Mutations in a minibinder against the Rho RNA-binding domain

This site posed a mixed chemical problem: a binder had to cover exposed aromatic rings while also accommodating the basic and acidic side chains around them. The target was the RNA-binding domain of transcription termination factor Rho from Salmonella typhi, and the binder was a helical miniprotein of 81 residues. All structures and binding effects described here were computed, not measured.

Target sequence: DIFGDGVLEILQDGFGFLRSADSSYLAGPDDIYVSPSQIRRFNLRTGDTISGKIRPPKEGERYFALLKVNEVNYDK

Starting binder and first lead: MEEIYEAFRILVNNILDDFDEDNVEDIVKILLRRPEYISLLDKARDRIIKELKKNGKYEEVEKVRKFMKRLAERFEELKSQ

1. The Glu51 to Ile mutation was predicted to reduce affinity. In binder helix 3, Glu51 had sat near the like charge of target Glu59, and Ile replaced that pairing with a packing contact. However, binder Arg9 lost its hold on target Glu59 and Gly60, and binder Ile4 left target Phe15. These losses may have outweighed any relief from repulsion, and the starting design remained the current lead.

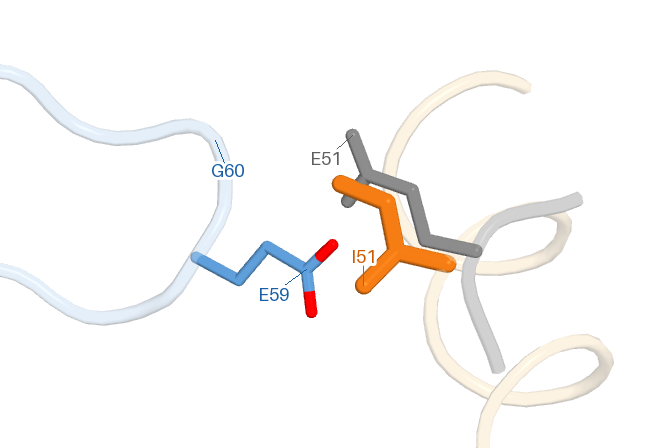
Binder Glu51 to Ile near target Glu59 and Gly60, with the old side chain in gray, the new one in orange and target residues in blue. Each close-up shows one of several predicted models, with close polar atoms joined by dashes; only those that persist from model to model count as bonds in the text.

2. With Phe19 to Val, the modelled affinity stayed about where it was. This binder loop residue had rested against target Leu67, whereas the smaller Val only grazed target Leu67 and Gln38. The ring seemed dispensable, although new salt bridges elsewhere may have compensated. The mutation was not kept.

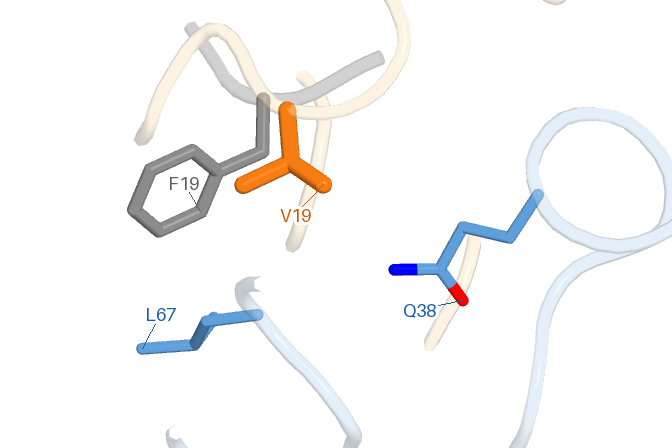
Binder Phe19 to Val beside target Gln38 and Leu67.

3. When Asp26 to Gln was introduced, the computed verdict for binding was impairment. From binder helix 2, Asp26 had formed a hydrogen bond to target Ser37 and a salt bridge with target Arg40. Neutral Gln still lay against target Pro36 and Arg40 but made neither bond, suggesting that a short carboxylate suited this basic helix. Asp26 stayed.

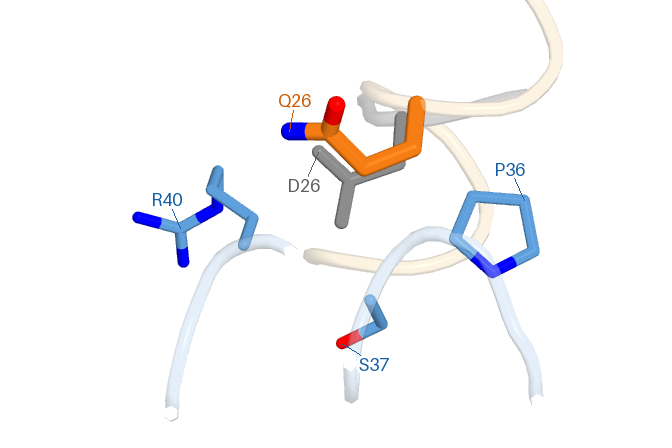
Binder Asp26 to Gln with target Pro36, Ser37 and Arg40.

4. Carrying Glu6 to Ala, the binder was expected to attach less firmly. Glu6, in helix 1, had packed against target Arg62 and Tyr63, pairing with the arginine's charge and hydrogen bonding to its backbone. Ala retained only the Tyr63 contact, probably because a methyl group offers little reach and no polar atoms. The variant was dropped.

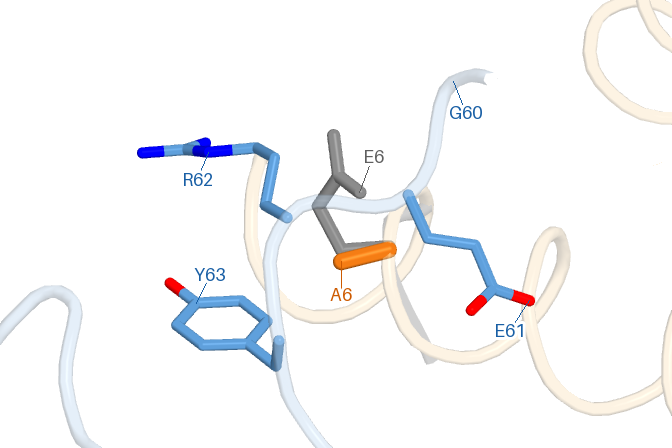
Binder Glu6 to Ala beside the target loop from Gly60 to Tyr63.

5. In predicted binding, the Asp20 to Ser variant was impaired. Asp20, in a binder loop, had made a hydrogen bond to target Ser35 and a salt bridge with target Arg41. Ser found no lasting partner, so losing these polar links was a plausible cause. The current lead stood.

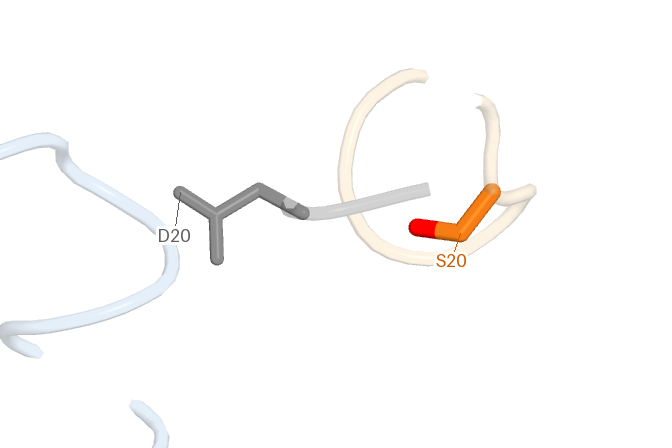
Binder Asp20 to Ser, with the old binder overlaid on the new pose and no target residue near enough to draw.

6. Ile4 to Val was examined next, and modelled binding was essentially unaffected. In binder helix 1, Ile4 had leaned on target Asp13 and Phe15, which the shorter Val merely brushed. That packing apparently contributed little, and the mutation was not carried forward.

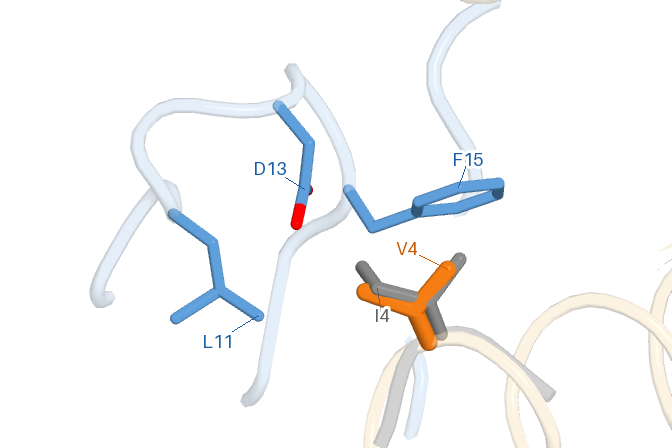
Binder Ile4 to Val near target Leu11, Asp13 and Phe15.

7. The Glu6 to Gln mutation was predicted to enhance affinity slightly. The helix 1 residue gave up its salt bridge with target Arg62 but kept the backbone hydrogen bond and its packing. It also added a hydrogen bond to the backbone of target Gly60 and contact with target Glu61. Together with the Ala result, this suggested that reach and hydrogen bonding mattered more than charge, since an amide can both donate and accept. This variant became the current lead.

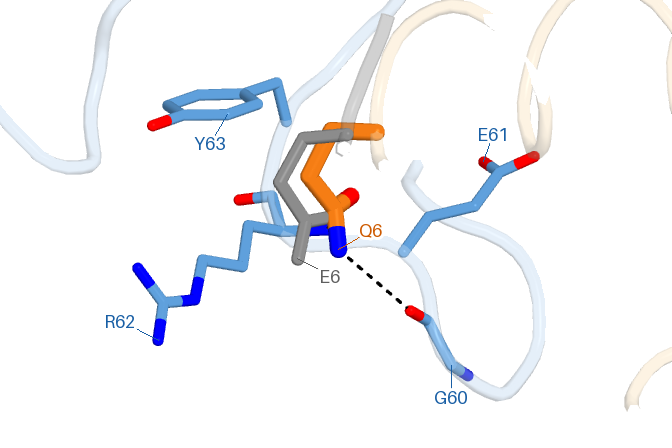
Binder Glu6 to Gln with target Gly60, Glu61, Arg62 and Tyr63.

8. With Arg9 to Met, computed affinity remained close to that of the current lead. Met preserved the contact between binder helix 1 and target Gly60 but lost the hydrogen bond to the backbone of target Glu59. That bond was perhaps minor, or offset by shifts elsewhere. Met was not adopted.

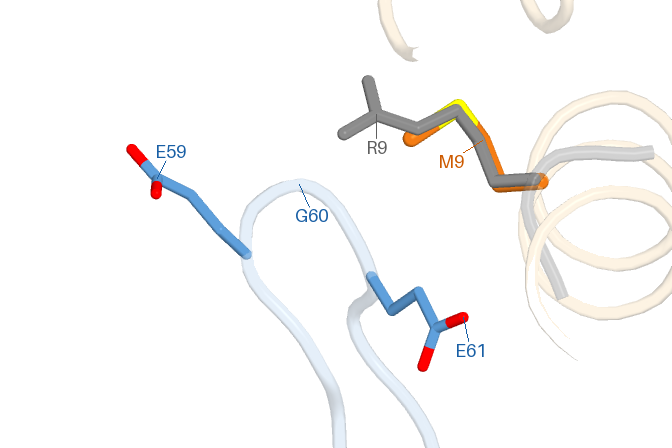
Binder Arg9 to Met beside target Glu59, Gly60 and Glu61.

9. When Glu3 to Thr was introduced, the predicted verdict was improvement. Near the start of binder helix 1, Glu3 had lain against target Leu11, Phe15 and Phe17, and Thr kept contact with both rings. No contact was gained, so the benefit may have come from placing a small, uncharged side chain on a nonpolar patch. Thr3 joined Gln6 in the current lead.

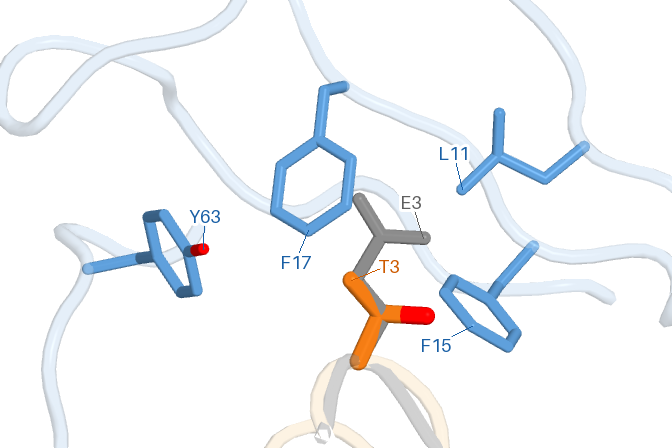
Binder Glu3 to Thr among target Leu11, Phe15, Phe17 and Tyr63.

10. Carrying Asn13 to His, the binder was expected to attach with about equal firmness. Both side chains reached from helix 1 to pack against target Lys58 and Glu61 and to hydrogen bond with the latter. The imidazole apparently did the same job as the amide, and Asn13 was retained.

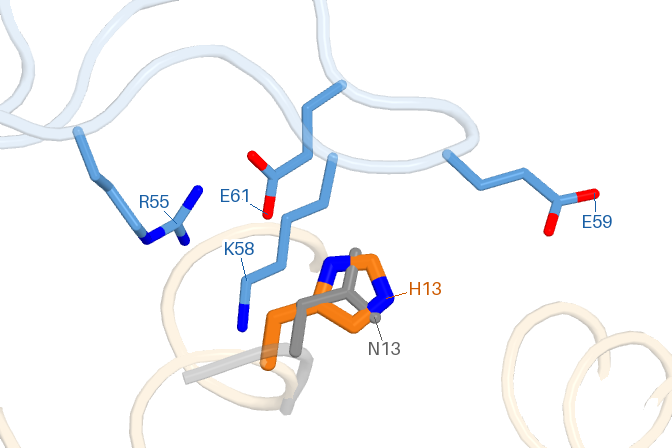
Binder Asn13 to His with target Arg55, Lys58, Glu59 and Glu61.

11. The variant combining Ala7 to Val, Asn23 to Lys and Ile30 to Met was about unchanged in modelled binding. In binder helix 1, Val7 covered target Phe15 and Tyr33, as Ala had. In helix 2, neither Asn23 in the current lead nor its Lys replacement engaged the target consistently. Binder Met30 reached target Phe15, whereas Ile had only skimmed target Asp13. The individual effects could not be separated, and the combination was set aside.

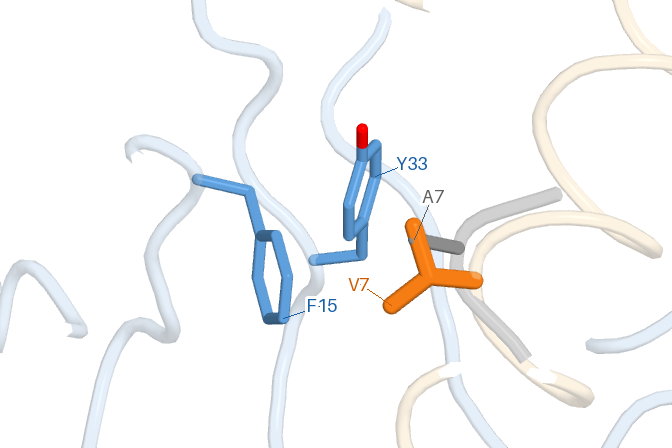
Binder Ala7 to Val against target Phe15 and Tyr33.

12. Asp17 to Tyr was examined, and computed binding was largely unaffected. This helix 1 position exchanged a salt bridge with target Lys58 for packing against target Arg55, Lys58 and Leu67. The ring's broader surface may have roughly repaid the lost charge pair. The current lead kept Asp17.

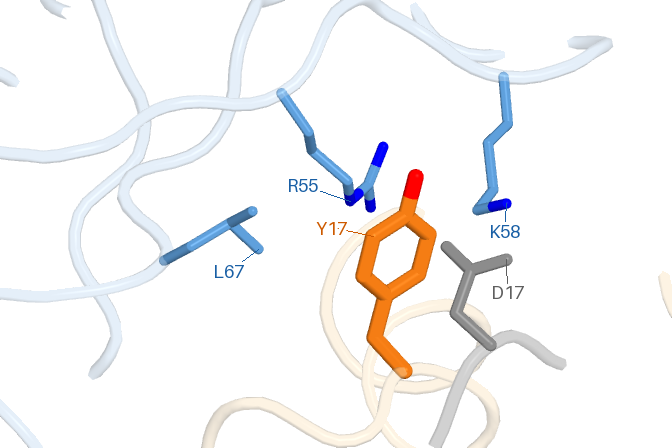
Binder Asp17 to Tyr near target Arg55, Lys58 and Leu67.

13. The Thr3 to Ile mutation was predicted to reduce affinity. From binder helix 1, Ile still touched target Phe15 and Phe17 and also reached target Tyr63, so the contacts did not explain the decline. With Glu also less favorable than Thr, the position may have preferred a compact side chain. Thr3 stayed.

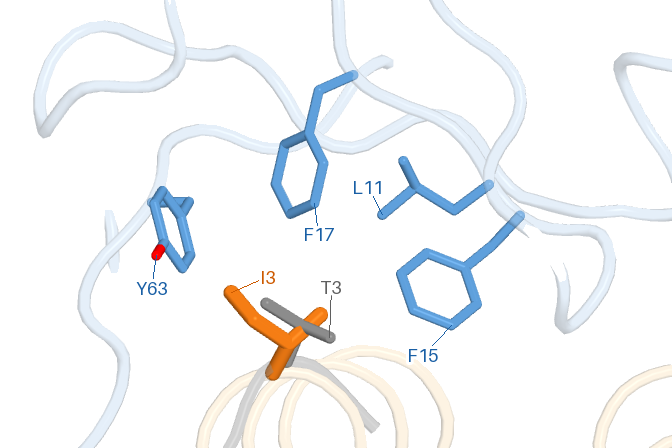
Binder Thr3 to Ile among target Leu11, Phe15, Phe17 and Tyr63.

14. With Ala7 to Val, Arg9 to Leu and Ile30 to Met, the modelled affinity rose. Binder Val7 again lay on target Phe15 and Tyr33, and binder Met30 again reached target Phe15. Binder Leu9 packed against target Glu61, replacing the arginine's contacts with target Glu59 and Gly60. Variant 11 had shared Val7 and Met30 without a gain, but it differed at both binder positions 9 and 23, so no single mutation could take the credit. All three were carried forward.

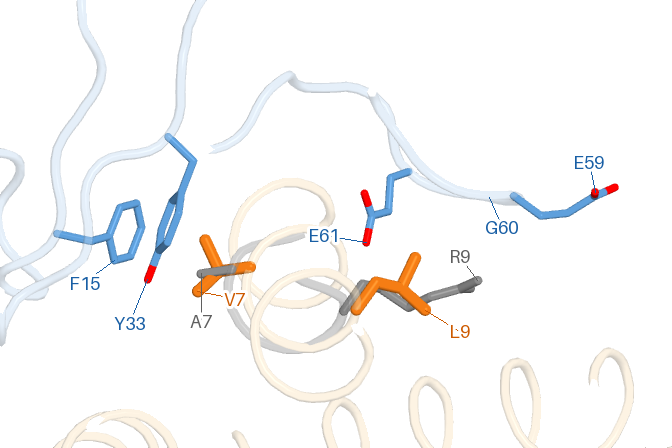
Binder Ala7 to Val and Arg9 to Leu with target Phe15, Tyr33 and Glu59 to Glu61.

The best design was variant 14, which carried Thr3, Gln6, Val7, Leu9 and Met30. It was predicted to bind far better than the starting design, and its interface was modelled with confidence.

Final binder: METIYQVFLILVNNILDDFDEDNVEDIVKMLLRRPEYISLLDKARDRIIKELKKNGKYEEVEKVRKFMKRLAERFEELKSQ

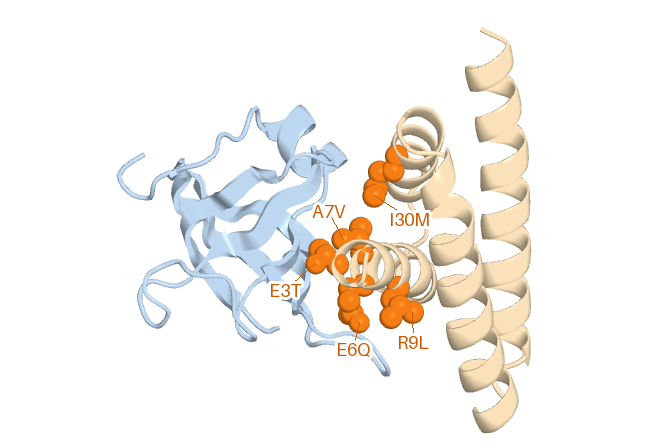
The whole final complex, with the target in pale blue, the binder in pale orange and side chains that differ from the start as orange spheres.

Overall, the predictions favored uncharged binder side chains over target Phe15, Phe17 and Tyr33, with compact Thr at position 3 and nonpolar packing from Val7, Ile10, Leu11 and Met30. Binder Val7 and Met30 were favored only as a set with Leu9. Along the target loop from Gly60 to Tyr63, binder position 6 did best with an amide long enough to hydrogen bond to the backbone. Near target Ser35, Ser37, Arg40 and Arg41, the predictions favored short acids at binder positions 20 and 26, although only Asp26 remained in the final interface. Binder positions 4, 13, 17 and 19 tolerated the replacements tried. The changes to avoid were Ala at 6, Ser at 20, Gln at 26 and Ile at 3 or 51, where an extra nonpolar contact came with weaker predicted binding.